User: The target is a YdeI/OmpD-associated family protein from Actinomycetes.

Target sequence: MTDDNLRFASADEFAAWLEANHRTAREVWVAMPKKGTAVPSVTRAEALEVALCYGWIDGKSFSRNVPDGWWAQRFSPRRPRSSWSKINCVKVEELVAAGRMRPAGLEQVELAKVNGRWAAAYAPSSTAEGPSDPPAARP

Starting minibinder: LERLYRRLDELIEAMRRARREGDEAGLQVLYDEAMAVLLRLVRRDPKNKKRIAKLLDQIDDVLYPGDDDAEPEDR

Here is the predicted structure of the unmutated complex.
């Protein structure tokens, strides 16, 4: 990955990268295989959980210079005034209870509570109970 | 505590200058320092949430004017 696209074979590999880099890096583009490409990889859901542990969040997804059968998701440190989804608030509470949150992630929760973003968390665009929309990576 | 607030005000003003001068690398360094001071204030002066939130808004406005909701579109 020559354009800052990185591949991680597992959630643990992504967590190790964030542990080493989360304070100094401004972003990471995580390349992940599309359905039908049989390569070991962190999943999007796993990557989001790990990112939340370090106070990072996924952003716009698009890709340049990724091979056919792949896509890339941008992760970056959460900005203090970014909105919080109710789903991510619940996920973070679960991560805290499981002892998985890192200091940087807890700092972002503190900031969100200070600026009212935690209390104002919005419902996701898909509000139906049960199934969530699939992460369809349609170009 | 007032020393930390004064330091943060100084950092915010330095950030405004860096942005006006187009010093993007300097702006990022100042932002990182300002956030570190602000987090210390959150922990040491938690009763002043309104004051701290206004300072956080000032920091964010310098770096990201026009506010965007950067929360992800999908799950």
């Amino acid at each position: 990955m020559t354009d800052d696209n990185l591949r991680f074979a597992s959630a643990d590999e992504f967590a190790a990268w964030l542990e080493a880099n989360h304070r100094t890096a401004r972003e990471v583009w995580v390349a992940m295989p599309k359905k039908g490409t049989a390569v070991p990889s962190v999943t999007r859901a796993e990557a989001l959980e790990v990112a939340l542990c370090y106070g990072w969040i996924d952003g716009k997804s698009f890709s340049r210079n990724v091979p056919d059968g792949w896509w890339a998701q941008r992760f970056s440190p959460r900005r203090p005034r970014s909105s919080w989804s109710k789903i991510n608030c619940v996920k973070v509470e679960e991560l805290v209870a499981a002892g998985r949150m890192r200091p940087a992630g807890l700092e972002q929760v503190e900031l969100a509570k200070v600026n009212g973003r935690w209390a104002a968390a919005y419902a996701p665009s898909s509000t139906a109970e049960g199934p969530s929309d699939p992460p369809a990576a349609r170009p | 505590l007032e020393r930390l607030y004064r330091r943060l005000d100084e950092l915010i003003e330095a950030m405004r200058r860096a942005r006006r001068e187009g010093d993007e690398a300097g702006l990022q360094v100042l932002y990182d320092e300002a956030m570190a001071v602000l987090l210390r204030l959150v922990r040491r002066d938690p009763k002043n949430k309104k004051r701290i939130a206004k300072l956080l808004d000032q920091i964010d406005d310098v770096l990201y004017p026009g506010d965007d909701d950067a929360e992800p579109e999908d799950r």

Expert: All structures and binding effects here are computed by a model, not measured.

User: What does A53V/P72Q do to the binder?

Expert: Ala53, in helix 3, and Pro72, in a loop, have no assignable contacts because the starting pose is uncertain. Predicted binding is improved, making this the working design. Val53 meets target Asn115, while Gln72 lies against target Ile57, Arg78 and Arg79 and hydrogen-bonds to Ser76 and the backbone of Pro77 and Arg79. Glutamine offers hydrogen-bond donors that proline lacks, though either change could explain the gain.

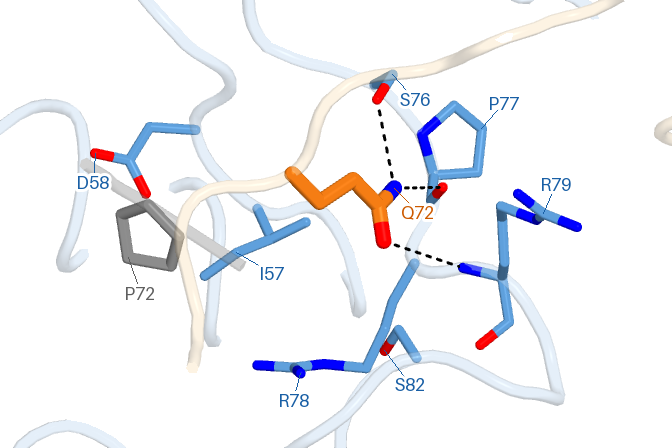
P72Q near target Ile57 and Ser76 to Arg79, with the old side chain gray, the new one orange and target residues blue. Here and below, any dashes link polar atoms that lie close in one sampled model; the description keeps to bonds found in a majority of the models.

User: What about R43Q/Q72E?

Expert: Besides Gln72, this replaces helix 2's Arg43, which pairs with target Glu110. The variant ranks far worse and has no dependable pose. Losing the salt bridge or glutamine's side-chain donor could be responsible.

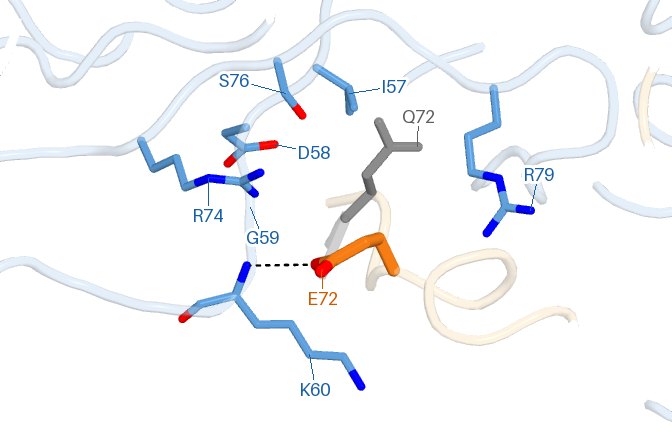
Q72E with target Ile57, Asp58, Ser76 and Arg79.

User: And M35F/V42W, in helix 2?

Expert: Met35 rests on target Leu111, and Val42 on target Val114. The predicted effect is strongly negative. The binder's placement becomes uncertain, perhaps because one or both rings are too bulky here.

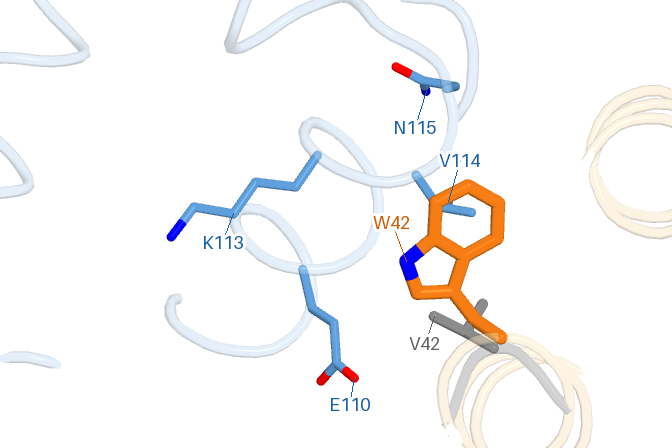
V42W overlaid on the earlier pose, near target Glu110 and Val114.

User: How does E73H fare?

Expert: The binder's loop residue Glu73 makes a backbone-to-backbone hydrogen bond with target Asp58. Predicted binding is essentially unchanged, so Glu73 stays. His73 only grazes target Ile57, Asp58 and Lys60, while a new hydrogen bond from the binder's Asp74 backbone to target Ser85 may compensate.

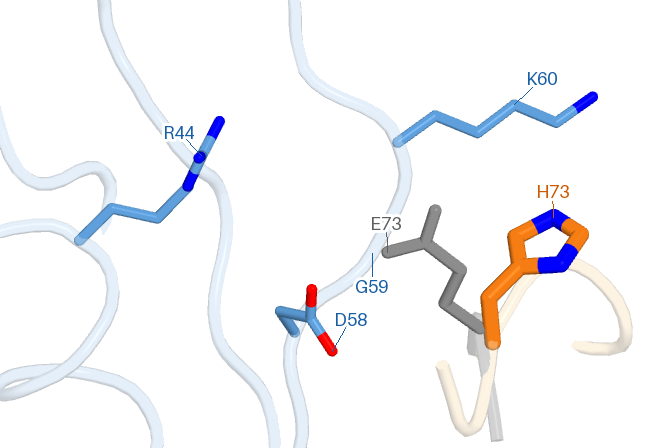
E73H beside target Asp58, Gly59 and Lys60.

User: What happens with L39F?

Expert: Leu39, in helix 2, sits against target Glu107 and Leu111. This variant ranks worse, with no reliable pose. The ring may be hard to accommodate in this particular design.

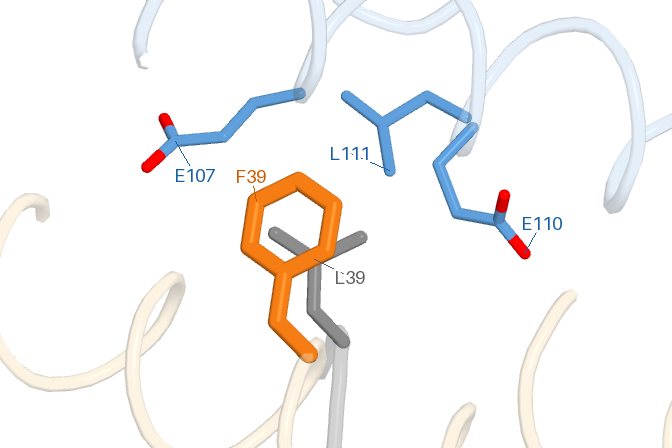
L39F near target Glu107, Glu110 and Leu111.

User: And Q28D/L39A?

Expert: This shortens the same leucine and replaces helix 2's Gln28, which brushes target Arg23 and Thr24. Predicted binding is greatly reduced, and the pose is uncertain. Alanine probably covers too little of target Leu111, although Asp28 may contribute.

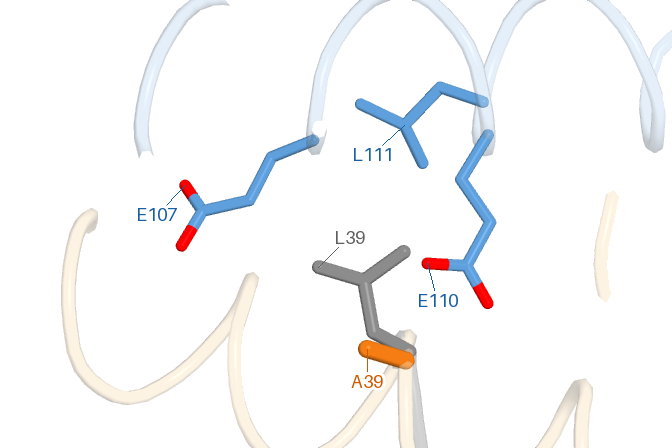
L39A overlaid on the earlier pose, near target Glu107 and Leu111.

User: What does D60Y/Q72E do?

Expert: Asp60, in helix 3, touches target Pro80 and forms salt bridges with Arg79 and Arg81, while Gln72 holds its hydrogen bonds. The variant ranks far worse, without a settled placement. Both Q72E variants fare badly, implicating that change without isolating it.

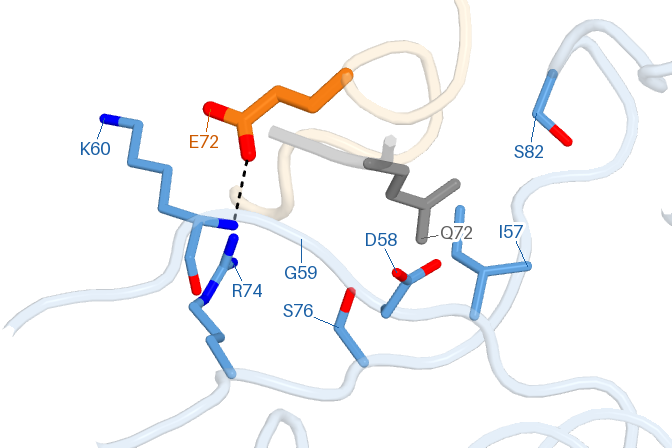
Q72E near target Ile57, Asp58 and Ser76.

User: What about D60Y/E71F/E73K?

Expert: Along with Asp60, this replaces Glu71 and Glu73, which bond backbone-to-backbone with target Lys60 and Asp58, respectively. The predicted effect is negative, and no dependable pose emerges. Tyrosine may crowd the site, or losing three acids may suit this arginine-rich surface poorly.

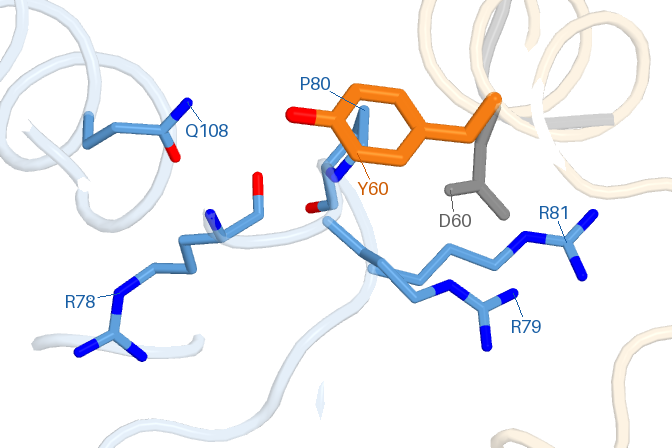
D60Y overlaid on the earlier pose, near target Arg79, Pro80 and Arg81.

User: And D57N/D60A, in helix 3?

Expert: Both aspartates pair with target Arg81, and Asp60 also with Arg79. Predicted binding is improved, and this becomes the working design. Asn57 hydrogen-bonds to target Arg81, Ala60 fits against Pro80 and Arg81, and the binder's Asp67 takes over the Arg79 salt bridge. Those two charges thus seem dispensable when other contacts replace them.

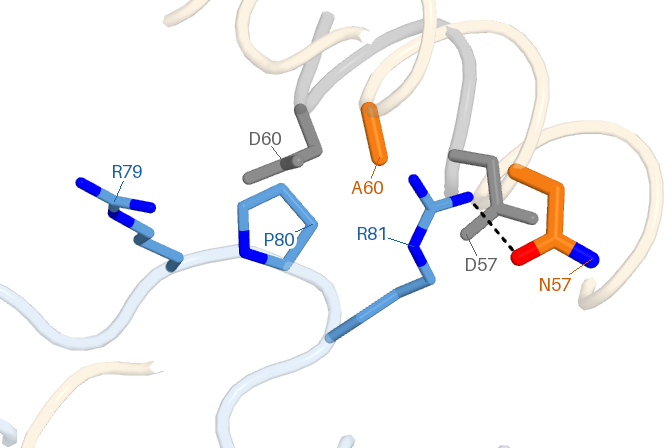
D57N/D60A beside target Arg79, Pro80 and Arg81.

User: How does L56N/E71G do?

Expert: Leu56, in helix 3, touches target Pro80 and Asn115, while Glu71 now has no lasting contact. The variant ranks worse. Asn56 hydrogen-bonds to the target's Pro80 backbone, Gly71 skims target Gly59, Lys60 and Arg79, and the binder's Ile52 and Asp74 gain contacts. These don't explain the decline, though glycine may loosen the loop.

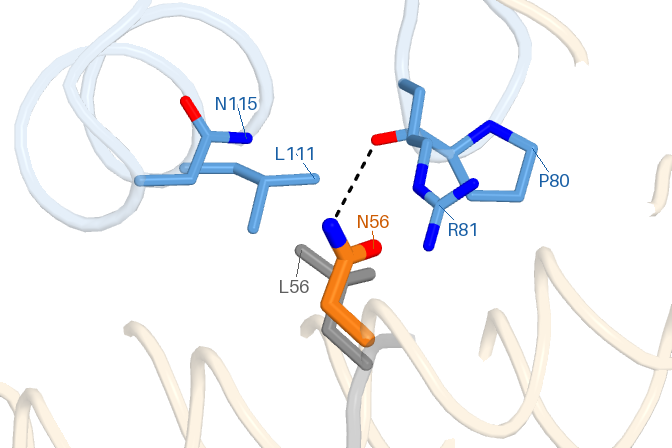
L56N near target Pro80, Leu111 and Asn115.

User: What about L39F/L56N/A70G?

Expert: Leu39 meets target Glu107 and Leu111, Leu56 meets target Pro80 and Asn115, and the loop's Ala70 has no regular partner. The predicted effect is positive, so all three enter the working design. Phe39 adds target Gln108 to its contacts, Asn56 bonds to the Pro80 backbone, and Gly70 grazes Lys60 and Arg79. The binder's Leu38 and Val42 close onto target Leu111, while its Arg43 loses the salt bridge. L39F and L56N both appeared in poorer variants, so their value seems to depend on the surrounding sequence.

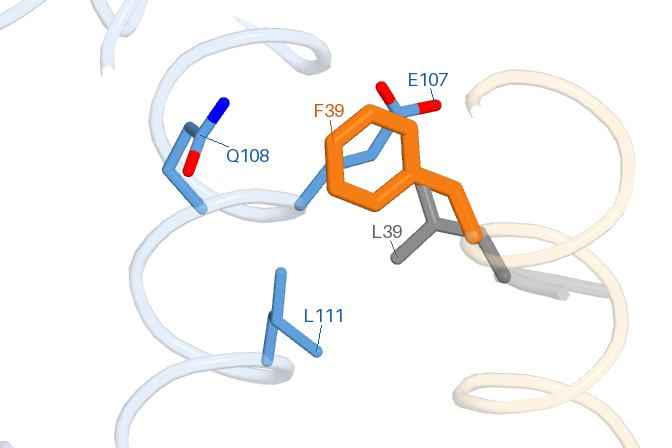
L39F with target Glu107, Gln108 and Leu111.

User: And Q28G/N57Q/D74H?

Expert: Gln28 now touches target Arg26, and Asn57 bonds to target Arg81. The loop's Asp74 pairs with target Arg78, hydrogen-bonds to Ser85 and Asn88, and contacts Ile57, Ser83 and Trp84. Predicted binding is sharply reduced. The pose shifts, Gly28 and His74 lack stable partners, and Gln57 touches target Pro80 instead. Losing Asp74's network is a plausible cause, though not isolated.

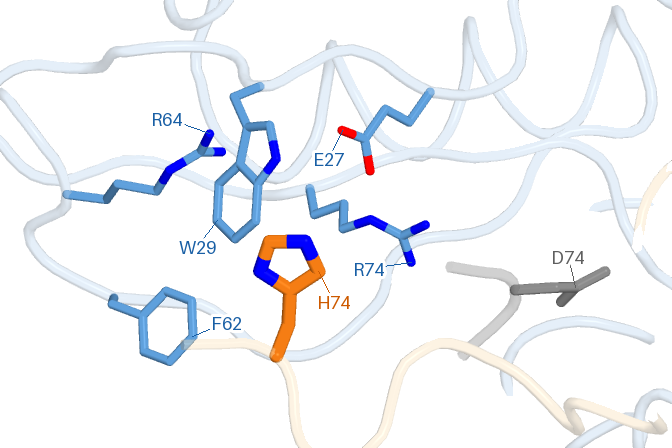
D74H with the old binder overlaid on the new pose, near target Trp29, Phe62 and Arg64.

User: What does P46I do?

Expert: Pro46, in a binder loop, lightly touches target Val114. The change ranks worse. Ile46 presses against Val114, but the binder's Val42, Ile52 and Glu73 lose contacts with target Leu111, Val114 and Asp58, respectively. Proline's rigidity may help position the helices.

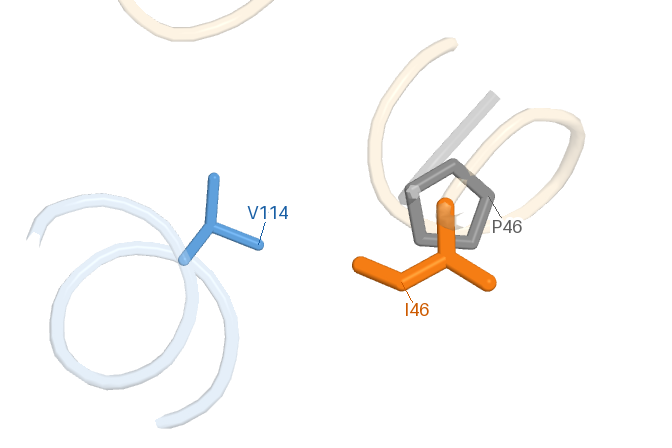
P46I beside target Val114.

User: What about G70M/R75N?

Expert: Gly70 skims target Lys60 and Arg79, and Arg75's backbone bonds to target Ser85. Predicted binding is about the same, so neither change is kept. Met70 finds no lasting partner, and Asn75 brushes target Leu48, Asp58 and Asn88. The binder's Gln72 loses several contacts, suggesting that not all are essential.

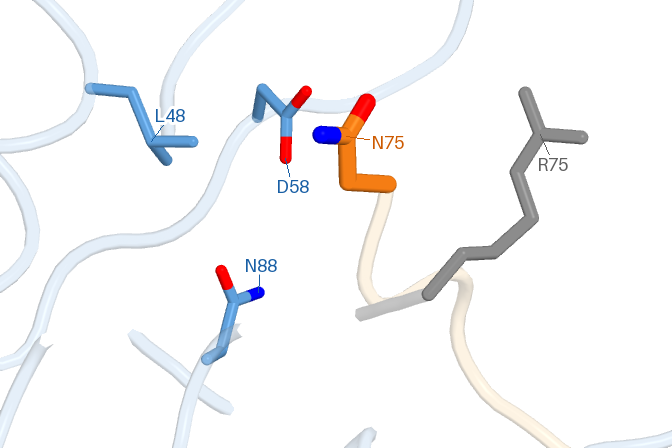
R75N with the old binder overlaid on the new pose, near target Leu48, Asp58 and Asn88.

User: And L63Q?

Expert: Leu63, in helix 3, makes no persistent target contact. The variant ranks better and becomes the working design. Gln63 makes none either, so contacts don't explain the gain.

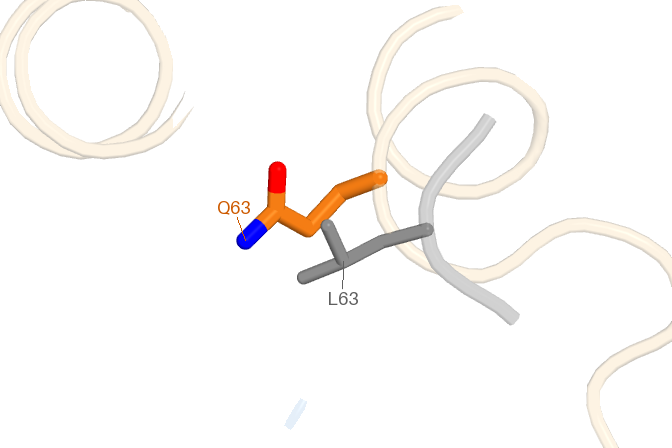
L63Q, with no target residue close enough to draw.

User: How does K47G/D67E fare?

Expert: Both are loop changes: Lys47 has no regular partner, and Asp67 pairs with target Arg79. Predicted binding is effectively unchanged, and the working design stands. Gly47 stays free and Glu67 keeps the salt bridge, so either acid appears adequate.

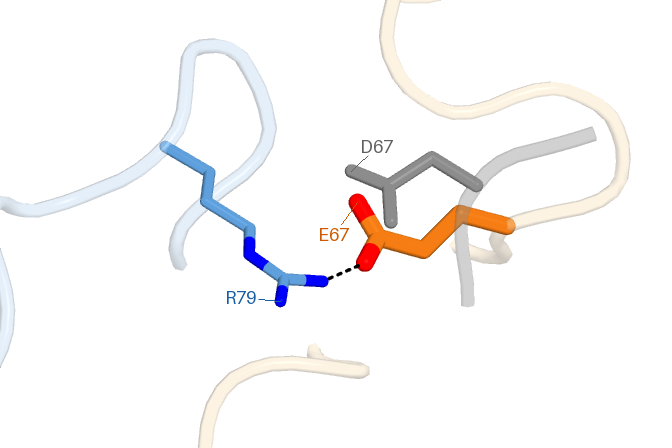
D67E beside target Arg79.

User: Which design is best overall, and what does this target want?

Expert: The best carries L39F/A53V/L56N/D57N/D60A/L63Q/A70G/P72Q and ranks far better than the start, with a confidently modelled interface.

Its sequence: LERLYRRLDELIEAMRRARREGDEAGLQVLYDEAMAVLFRLVRRDPKNKKRIVKLNNQIADVQYPGDDDGEQEDR

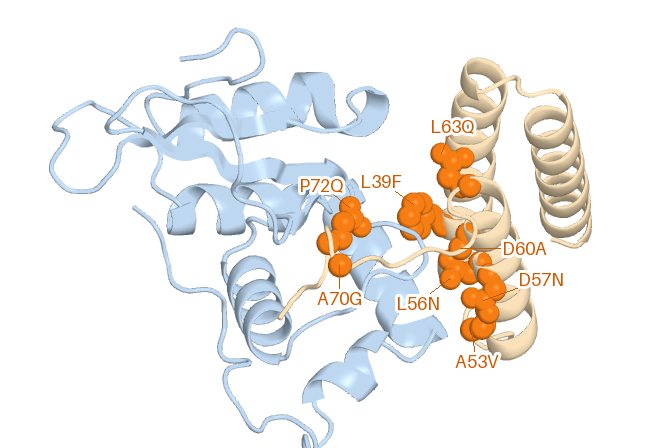
The final complex, with the target pale blue, the binder pale orange and side chains that differ from the start as orange spheres.

The predictions favor nonpolar cover for the target's helical patch: binder Leu38, Phe39 and Val42 on Leu111, Val42 and Ile52 on Val114, and Val53 on Asn115. Phenylalanine at 39 is favored only alongside other changes.

Around target Arg79, Pro80 and Arg81, they favor a small residue at binder position 60, hydrogen-bonding asparagines at 56 and 57, and Tyr31, Met35 and Tyr64 against the proline. Binder acids at 61 and 67 meet the arginines. In the binder's tail, Gln72 bonds to target Ser76 and nearby backbone, while Asp74 links target Arg78, Ser85 and Asn88. Away from the contacts, glutamine is preferred to leucine at 63.

The predictions disfavor isoleucine in place of Pro46. Aromatics at binder positions 35, 42 and 60, alanine at 39, glutamate at 72 and histidine at 74 also look best avoided, although each was tried only together with other changes.